Target, a putative nickel-responsive regulator from Pseudomonadota, possibly one domain of it: MTRPDDLTRFSVSLPNALLEELDRKVAQTGYASRSEYIRDLLREQLVEESWEEGKGQVFGVLTIVYDHHQPGLATRIMDVQHHHHAGVRCTTHLHIDHDHCLEAIILEGPPEEVEGMAASLKGLKGVRLARLTRAGRVDY
Starting binder, a minibinder of 64 residues: GRRRYRFEEEFEADNPYGVAYRLNDFIVEKLLEFLGSERYDISSYVERLSDNRYKLTLIIEERR

The predicted pose of the binder on its target:
């Protein structure tokens, strides 16, 4: 979304101790620069606010690990997805080992529908993990 | 031309939960700027390279 002619440079002053903590975080998380780290922090905060305010459509990345031997589980997973207003944009499957499958599901919809789907899947017998990460398009 | 982005990452994970957390983080990290746009198609997959090594691929392509 950002184009080269939309970029603005600015500077900030920080107390030395806070700057040291910033640099430690940048190094620990593998960002190439302070600017890159700060940009992502701001975007993460804006996404979180969008989720809490319930504005329009948000995105979530839901990763589930489930027992593929659990009777009827695949049908119940599909039923949960059908009963929620959250749209599935993409699904990635992996057989992790002899007993478990992993699915990564990219969801789009109102925050309550995305969270509702995640909660419903987490509650199914045989689902061992349901991790939802809040995401969203940031137009800034 | 149409813009197309391909992101790949190899990683190690010792258990199913490690794979799940890493895949989740990878998708979120790469997709933030593209989510919500109907201009892009998204494809992803995971390939198991060995007992504890995996390769993640994410393809984001501008829709015609």
């Amino acid at each position: 979304m950002t184009r080269p002619d939309d970029l603005t440079r600015f500077s900030v002053s920080l107390p030395n101790a806070l700057l040291e903590e910033l640099d430690r975080k940048v190094a620990q998380t593998g960002y190439a620069s302070r600017s890159e780290y700060i940009r992502d922090l701001l975007r993460e905060q804006l996404v979180e606010e969008s989720w809490e305010e319930g504005k329009g459509q948000v995105f979530g990345v839901l990763t589930i690990v489930y027992d593929h031997h659990q009777p009827g589980l695949a049908t119940r997973i599909m039923d949960v997805q059908h009963h929620h207003h959250a749209g599935v944009r993409c699904t990635t499957h992996l057989h992790i080992d002899h007993d478990h499958c992993l699915e990564a599901i990219i969801l789009e919809g109102p925050p309550e529908e995305v969270e509702g789907m995640a909660a419903s899947l987490k509650g199914l017998k045989g689902v061992r993990l349901a991790r939802l990460t809040r995401a969203g398009r940031v137009d800034y | 031309g149409r813009r197309r982005y391909r992101f790949e990452e190899e990683f190690e994970a010792d258990n199913p939960y490690g794979v799940a957390y890493r895949l989740n983080d990878f998708i979120v990290e790469k997709l933030l700027e593209f989510l919500g746009s109907e201009r892009y198609d998204i494809s992803s997959y995971v390939e198991r390279l060995s007992d504890n090594r995996y390769k993640l691929t994410l393809i984001i392509e501008e829709r015609r």

Proteins of this family are transcription regulators that respond to nickel. Everything said here about structure or binding is inferred by computation; none of it has been observed in an experiment.

Let's look at the site first. Much of it is built from target strands. One stretch offers Phe59, Val61, Thr63 and Ile106, largely nonpolar. Nearby are Thr92, Leu94, Leu102 and Ala104, with Ile96 in a loop. Another strand brings Arg128, Leu129, Arg131 and Thr133, so grease and positive charge sit side by side.

The binder meets this surface mainly with its first helix, residues 16 to 33 or so. In the starting model, the binder's Tyr17, Val19, Ala20, Tyr21, Leu23, Ile27, Val28 and Leu31 all pack against the target. In the middle of them, Asn24 hydrogen-bonds to the backbone of the target's Val61 and Arg131 and to Thr63 and Thr133, while Asp25 forms a salt bridge with Arg131. The binder's second strand adds Ile42, Ser44, Val46 and Arg48, and its third strand adds Tyr54.

As we go, try to guess each result from the swap alone.

## Ala20Asp/Leu23Lys

A change is made to the binder's first helix: Ala20Asp/Leu23Lys. The predicted outcome for binding is a decline, so the starting design stays the best design so far. Before the swaps, Ala20 rests on the target's Leu102 and Leu23 on its Ala104. Afterward the model gives no reliable placement, so the new contacts can't be read. A likely reason is that both swaps bring charge to a nonpolar patch, though the pair can't be separated.

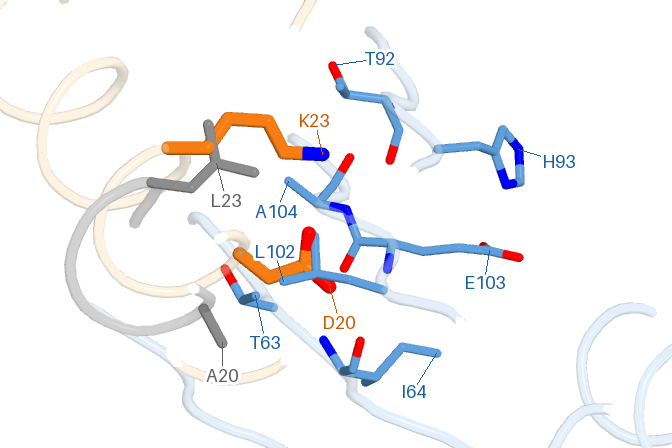
Close-up of Ala20Asp/Leu23Lys laid onto the earlier design's pose, with old side chains gray, new ones orange and target residues, including Leu102 and Ala104, blue. Each close-up shows one of several predicted models, with close polar atoms joined by dashes; some don't hold up in repeat predictions, and the text doesn't count them.

## Tyr21Asn/Leu35Asn

Binding to the target is what we examine for the Tyr21Asn/Leu35Asn variant, and the predicted result is rough parity with the running best, which we keep. Tyr21, on the helix, packs on the target's Leu129 and Arg131; Asn21 hydrogen-bonds to Arg131 instead. Leu35, in the loop after the helix, leaves Phe59 and Ala135, and Asn35 hydrogen-bonds to the backbone of the target's Val138 while packing on it. Nearby, the binder's Ser37 picks up Phe59 and a backbone hydrogen bond to Arg89, while Leu31 loses Ile106. Perhaps the new polar contacts offset the lost packing.

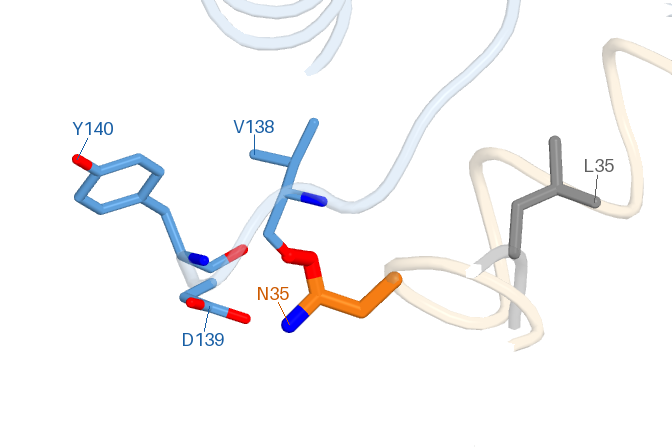
Close-up of Leu35Asn, with the old binder laid onto the new pose, near the target's Val138, Asp139 and Tyr140.

## Leu31Met/Tyr40Phe

When Leu31Met/Tyr40Phe is introduced, the modelled complex with the target is not clearly different, and the best design so far stays put. Leu31, late in the helix, packs on the target's Ile106, but Met31 holds no lasting contact. Tyr40, at the start of the second strand, has only a slight touch on Arg89, and Phe40 loses even that. On contacts alone we might expect a cost; they don't explain the parity.

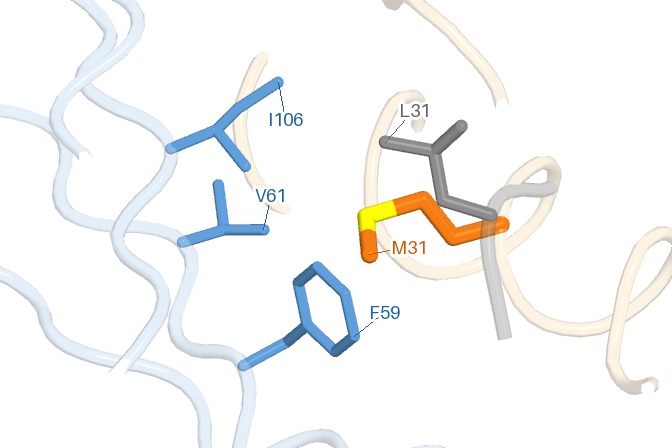
Close-up of Leu31Met near the target's Phe59, Val61 and Ile106.

## Val28Ala/Leu35Pro

Model output for Val28Ala/Leu35Pro: improved predicted binding to the target, so this variant becomes the best design so far. Val28 packs on the target's Val61 and Thr133; the smaller Ala28 keeps only Thr133. Leu35 gives up Phe59 and Ala135, and Pro35 merely grazes Arg137. Elsewhere, the binder's Pro16 gains Val65, Ile42 gains Phe59, and Leu31 trades Ile106 for Phe59. The edited positions lose contact while their neighbors gain it, so a small shift in packing may be what helps. Neither swap can claim the credit alone.

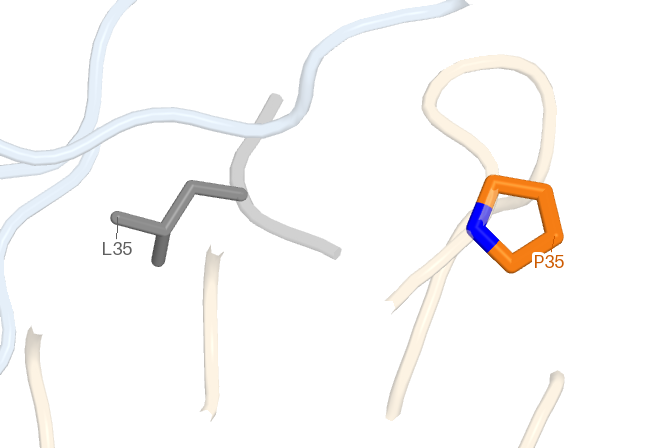
Close-up of Leu35Pro, with the old binder laid onto the new pose and no target residue close enough to be drawn.

## Leu32Glu/Val46Tyr

The sequence containing Leu32Glu/Val46Tyr is predicted to bind the target far more loosely, and it is set aside. Leu32, near the end of the helix, packs on Arg43 and Glu44 of a target helix. Val46, in the second strand, packs on the target's Thr92 and Leu94. With both changed, the model no longer settles on a trustworthy arrangement. One possible factor is that Glu32 puts a negative charge near the target's Glu44, but Arg43 is close too, and the large Tyr46 is an equal suspect.

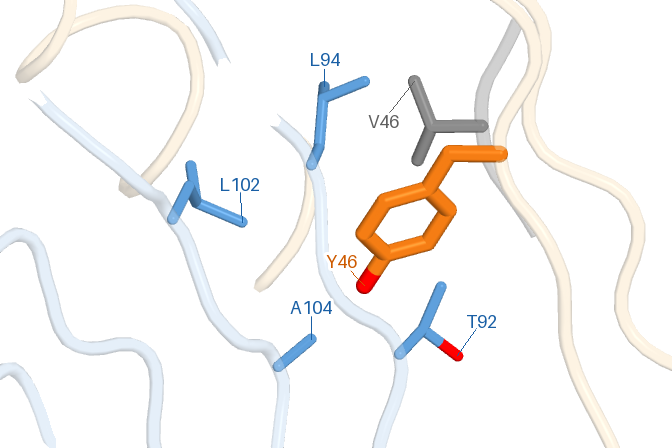
Close-up of Val46Tyr near the target's Thr92, Leu94, Leu102 and Ala104.

## Asn24Thr/Leu31Ser/Arg48Phe

The Asn24Thr/Leu31Ser/Arg48Phe form of the binder is predicted to grip the target much less tightly, so the best design so far is unchanged. Three contacts are at stake: Asn24's hydrogen bonds to the backbone of the target's Val61 and Arg131 and to Thr63 and Thr133, Leu31's packing on Phe59, and Arg48's hydrogen bond to the backbone of Ile96. No dependable pose replaces them. Thr24 is still polar but lacks the amide group of Asn24, which may matter here. With three swaps at once, the blame stays shared.

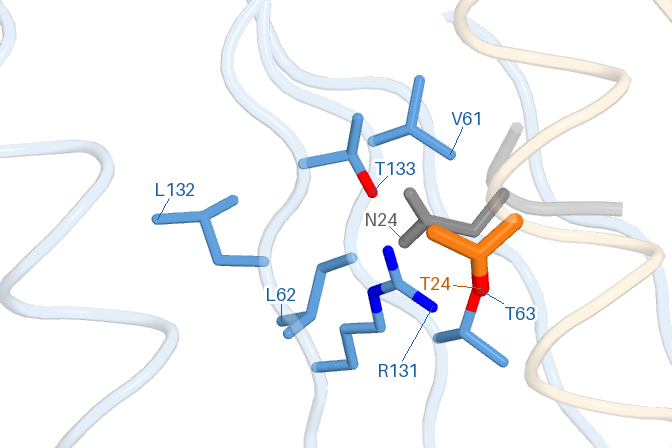
Close-up of Asn24Thr near the target's Val61, Thr63, Arg131 and Thr133.

## Asn24Tyr/Leu32Ile

A change is made to the binder, again on the helix: Asn24Tyr/Leu32Ile. The predicted outcome for binding is a steep decline, and the variant is dropped. Position 24 again starts from its hydrogen bonds to Val61, Thr63, Arg131 and Thr133 of the target, and Leu32 from its packing on Arg43 and Glu44. The new complex is too uncertain to show what takes over. Tyr24 also lacks the amide, and it is much bulkier, so it seems the likelier culprit. Leu32Ile is a milder swap, but it isn't tested alone.

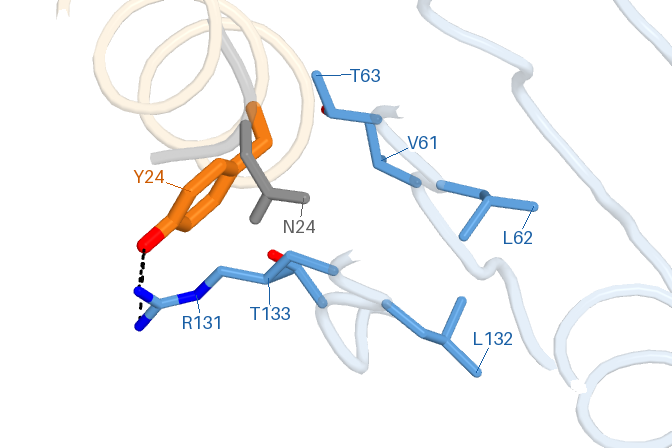
Close-up of Asn24Tyr near the target's Val61, Thr63, Arg131 and Thr133.

## Phe34Leu

Binding to the target is what we examine for the Phe34Leu variant, and the predicted result is near parity with the running best, which stays. Phe34, in the loop after the helix, only brushes the target's Arg137 and Val138. Leu34 packs on Arg137, and the backbone of the binder's Pro35 now hydrogen-bonds to that same residue. In return, Ala28 loses Thr133 and Ile42 loses Phe59. Gains at the edge and losses nearer the middle may simply cancel.

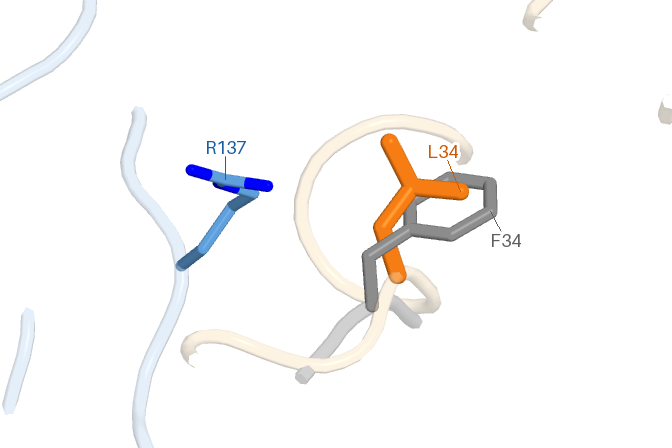
Close-up of Phe34Leu near the target's Arg137.

## Ala28Asn

When Ala28Asn is introduced, the modelled complex with the target is much weaker, and we keep what we had. This is a single swap, so the result belongs to it. Ala28 is a small nonpolar residue on the helix, packing on the target's Thr133; with Asn28 the model loses any firm idea of how the two proteins meet. The polar amide is probably the problem more than the size, since a bulkier Val occupies this position in the starting design.

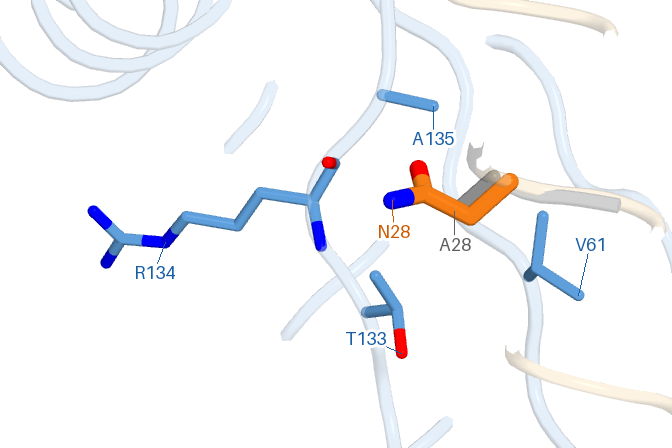
Close-up of Ala28Asn near the target's Val61, Thr133, Arg134 and Ala135.

## Ile27Leu

Model output for Ile27Leu: improved predicted binding to the target, and the swap is carried forward. It is a subtle one. Ile27 packs on the target's Val61 and Ile106, and Leu27, equally nonpolar, packs on the same two. The differences lie around it: the binder's Tyr17 gains Val65, Ala20 gains Leu102 and Tyr21 gains Leu129, while Pro16 loses Val65 and Asn24 loses its packing on Val61. The altered branching of the side chain may let the helix settle a little differently.

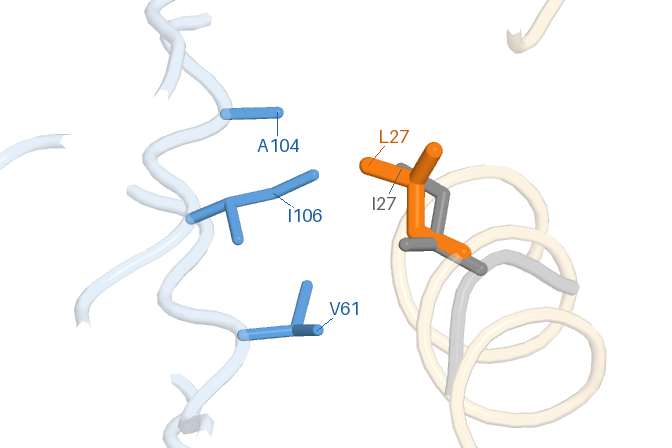
Close-up of Ile27Leu near the target's Val61, Ala104 and Ile106.

## Leu32Arg/Glu33Gln/Glu38Ser

The sequence containing Leu32Arg/Glu33Gln/Glu38Ser is predicted to bind the target more tightly, and it is the new best design so far. Leu32 packs on the target's Arg43 and Glu44. Arg32 instead forms salt bridges with Asp40 and Glu44, packs on Glu44, Val47 and Ala135, and hydrogen-bonds to the backbone of Arg134. Glu33 sits uncomfortably near the target's Asp40, and Glu38, in the following loop, near Asp139; neutral Gln33 and Ser38 end both clashes of like charge. The binder's Glu29, however, now lies close to Asp40. Better charge matching is the natural inference, with credit shared among the three.

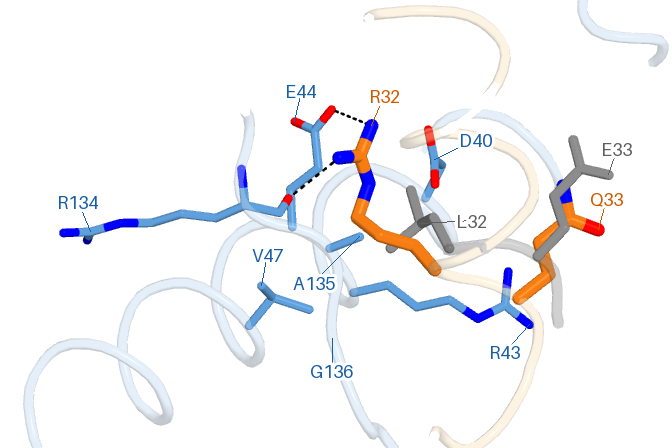
Close-up of Leu32Arg and Glu33Gln near the target's Asp40, Arg43, Glu44, Val47 and Arg134.

## Tyr17Gln/Leu31Trp/Ile42Phe

The Tyr17Gln/Leu31Trp/Ile42Phe form of the binder is predicted to grip the target far less tightly, so it goes no further. Here the new contacts are readable. Tyr17 packs on the target's Val65, Arg128 and Leu129, but Gln17 keeps only Leu129. Trp31 actually adds Phe59 and Ala135 to Ile106, and Phe42 exchanges Phe59 for Cys90 while keeping Ile106. The binder's Pro16 loses His100, and Arg32 its hydrogen bond to the backbone of Arg134. The missing aromatic ring at 17 may contribute, but the swaps come together.

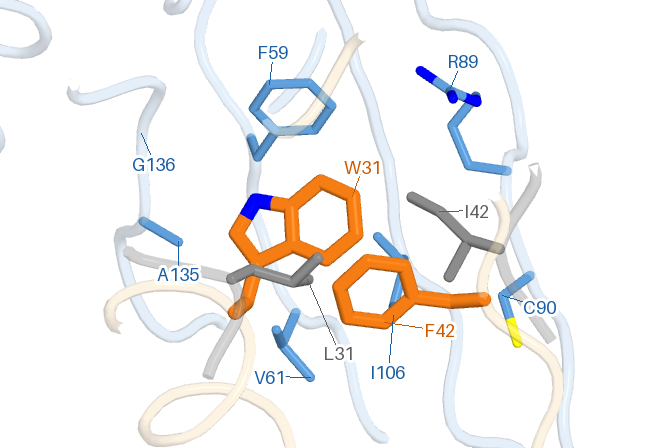
Close-up of Leu31Trp and Ile42Phe near the target's Phe59, Cys90, Ile106 and Ala135.

## Asn24Ala/Ile59Thr

A change is made to the binder: Asn24Ala/Ile59Thr. The predicted outcome for binding is a decline, and the best design so far holds. Ile59, in the third strand, has no steady contact with the target, and neither does Thr59. At position 24, the hydrogen bonds to the target's Val61, Thr63, Arg131 and Thr133 vanish, leaving Ala24 with faint touches on the same four. Arg32 also loses Ala135 and the backbone of Arg134. Since Ala's side chain can't hydrogen-bond, Asn24Ala is the likelier cause, though Ile59Thr could act indirectly.

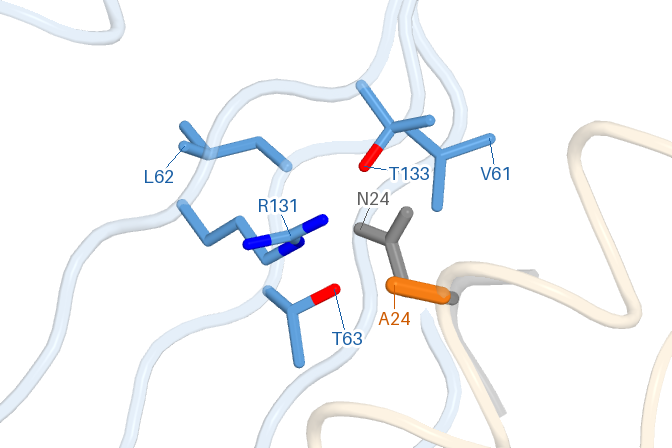
Close-up of Asn24Ala near the target's Val61, Thr63, Arg131 and Thr133.

## Pro16Val/Tyr54Gln

Binding to the target is what we examine for the Pro16Val/Tyr54Gln variant, and the predicted result is a gain over the running best, whose place it takes. Pro16, at the start of the helix, packs on the target's Ile96 and His100; Val16 keeps both and adds Val65 and Asp97. Tyr54, in the third strand, gives up its packing on Leu94, and Gln54 hydrogen-bonds to the backbone of His95. The binder's Val19 gains Ile96, the backbone of Ala20 bonds to Thr63, and Leu23 moves from Ala104 to Leu94. Against that, Ser44 loses its backbone hydrogen bond to Thr92, and Arg48 its bond to the backbone of Ile96. Fuller packing at 16 plausibly helps, but the two swaps share the result.

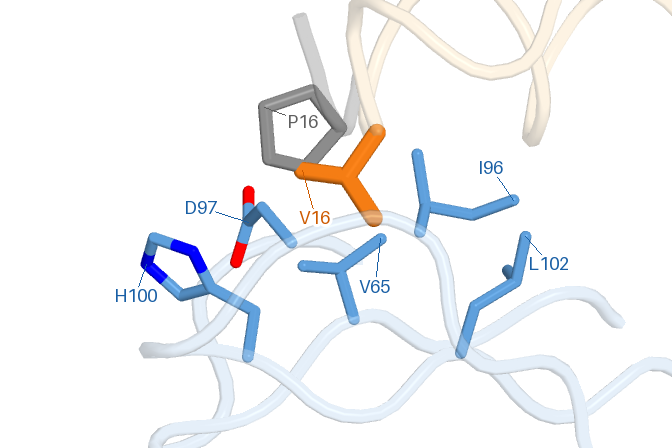
Close-up of Pro16Val near the target's Val65, Ile96, Asp97 and His100.

## Tyr17Phe/Tyr40Ser/Val46Leu

When Tyr17Phe/Tyr40Ser/Val46Leu is introduced, the modelled complex with the target is weaker, and the variant is not kept. Phe17 packs on the same three target residues as Tyr17: Val65, Arg128 and Leu129. Position 40 keeps its backbone hydrogen bond to Arg89. Leu46 holds the target's Leu94 but lets go of Thr92. Away from the swaps, Ala20's backbone loses Thr63 and Arg32 loses its salt bridge with Asp40, which would be expected to cost something. Which swap sets this off remains open.

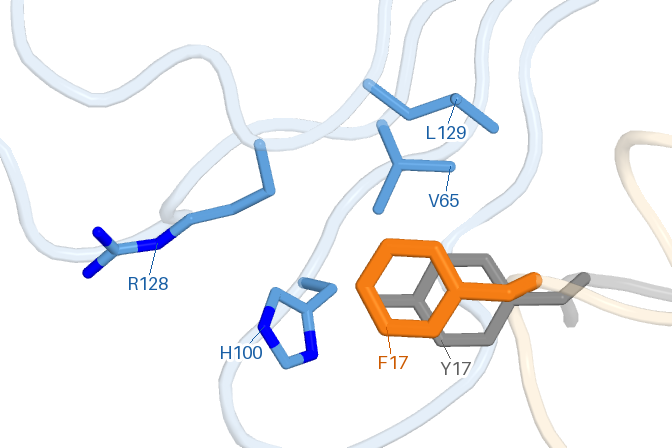
Close-up of Tyr17Phe near the target's Val65, His100, Arg128 and Leu129.

## Val16Pro/Tyr40Ser

Model output for Val16Pro/Tyr40Ser: impaired predicted binding to the target, so Val16 and Tyr40 both stay. This puts the original Pro back at 16, and its contacts shrink from the target's Val65, Ile96, Asp97 and His100 to Ile96 alone. Ser40 again keeps the backbone hydrogen bond to Arg89. The binder's Val19 loses Ile96 and Ala20's backbone loses Thr63, while Ser44's backbone regains Thr92. The reduced packing at 16 fits the decline, though Tyr40Ser may share in it.

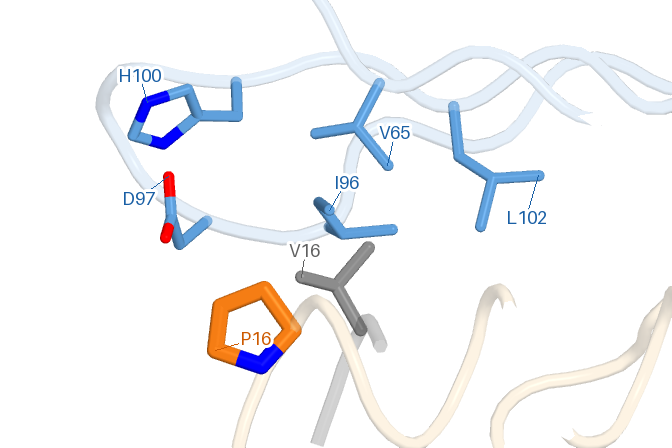
Close-up of Val16Pro near the target's Val65, Ile96, Asp97 and His100.

## Tyr17Phe/Asn24Trp/Phe34Glu

The sequence containing Tyr17Phe/Asn24Trp/Phe34Glu is predicted to bind the target far more loosely, and it is discarded. At stake are Tyr17's packing on the target's Val65, Arg128 and Leu129, Asn24's hydrogen bonds, and a slight touch of Phe34 on Arg137. The model offers no clear picture of what follows. Trp24, large and without the amide, can't reproduce Asn24's bonding, which is a probable cause, though not an isolated one.

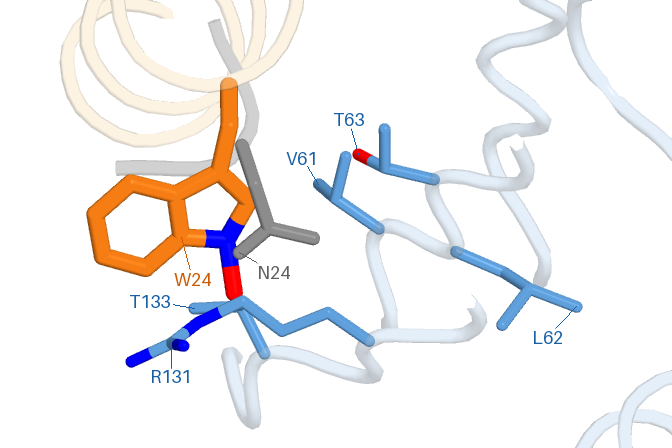
Close-up of Asn24Trp near the target's Val61, Thr63, Arg131 and Thr133.

## Glu8Val/Glu29Arg/Tyr45Asp

The Glu8Val/Glu29Arg/Tyr45Asp form of the binder is predicted to grip the target less tightly, and the best design so far stands. Position 8, in the first strand, has no steady contact before or after. Glu29 packs on the target's Tyr31 and lies near Asp40, an unfavorable pairing of like charges. Arg29 removes that pairing and keeps Tyr31, yet forms no salt bridge with Asp40. Tyr45 loses a faint touch on Thr92. Elsewhere, Ala20's backbone loses Thr63 and Gln54 loses the backbone of His95. Those losses fit the decline, but the contacts don't show which swap causes them.

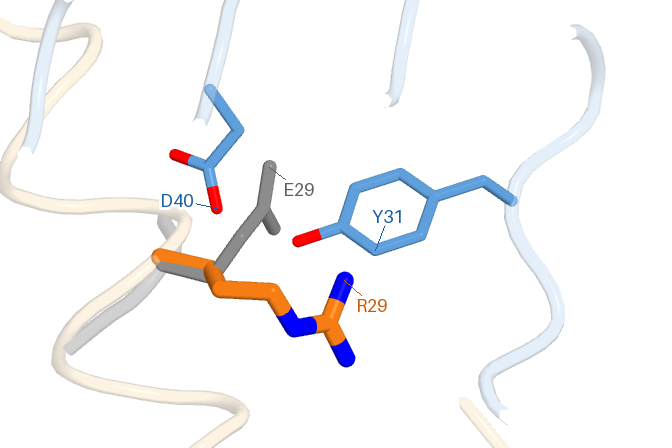
Close-up of Glu29Arg near the target's Tyr31 and Asp40.

## Where the design ends up

The overall best is the Pro16Val/Tyr54Gln variant, which also carries Ile27Leu, Val28Ala, Leu32Arg, Glu33Gln, Leu35Pro and Glu38Ser. It is predicted to bind far better than the starting design, with a confidently modelled interface.

Final binder: GRRRYRFEEEFEADNVYGVAYRLNDFLAEKLRQFPGSSRYDISSYVERLSDNRQKLTLIIEERR

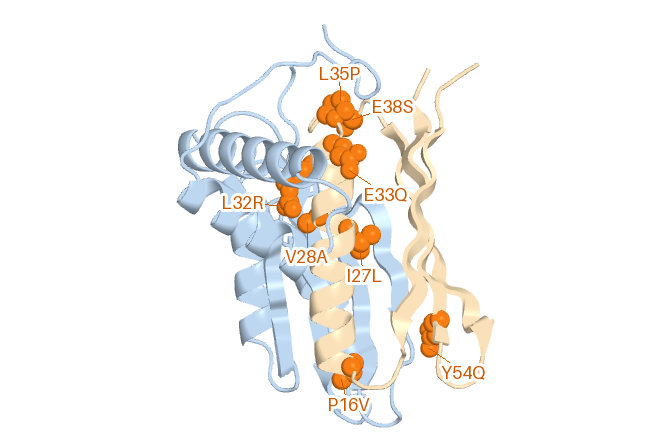
The whole final complex, with the target pale blue, the binder pale orange and the side chains that differ from the start shown as orange spheres.

## What this target wants from a binder

The predictions favor a mostly nonpolar helix with a few well-placed polar groups. Position 24 is the clearest of these: Asn hydrogen-bonds to the target's Val61, Thr63, Arg131 and Thr133, and Thr, Tyr, Ala and Trp all fare worse, though always alongside other swaps. Around it, position 27 favors Leu against Val61, and position 28 favors something small and nonpolar; Asn there is strongly disfavored on its own. Charge at 20 and 23, facing Leu102 and Leu94 or Ala104, looks best avoided.

At the helix start, Val16 appears to suit the pocket of Val65, Ile96, Asp97 and His100 better than Pro, and Tyr17 is worth keeping over Gln or Phe. At the far end, position 32 favors Arg, which can pair with the target's Asp40 and Glu44, while acids nearby risk repulsion. In the strands, Val46 looks preferable to Tyr or Leu, and Gln54 may help by reaching the backbone of His95. These last lessons rest on combined swaps, so hold them more loosely.

The loop is more forgiving: position 34 accepts Leu for Phe with little predicted change, and position 35 tolerates Asn or Pro in the combinations tried. So the predictions favor protecting the helix's central hydrogen bonds first, keeping its nonpolar face free of misplaced polarity, and matching charge at its end.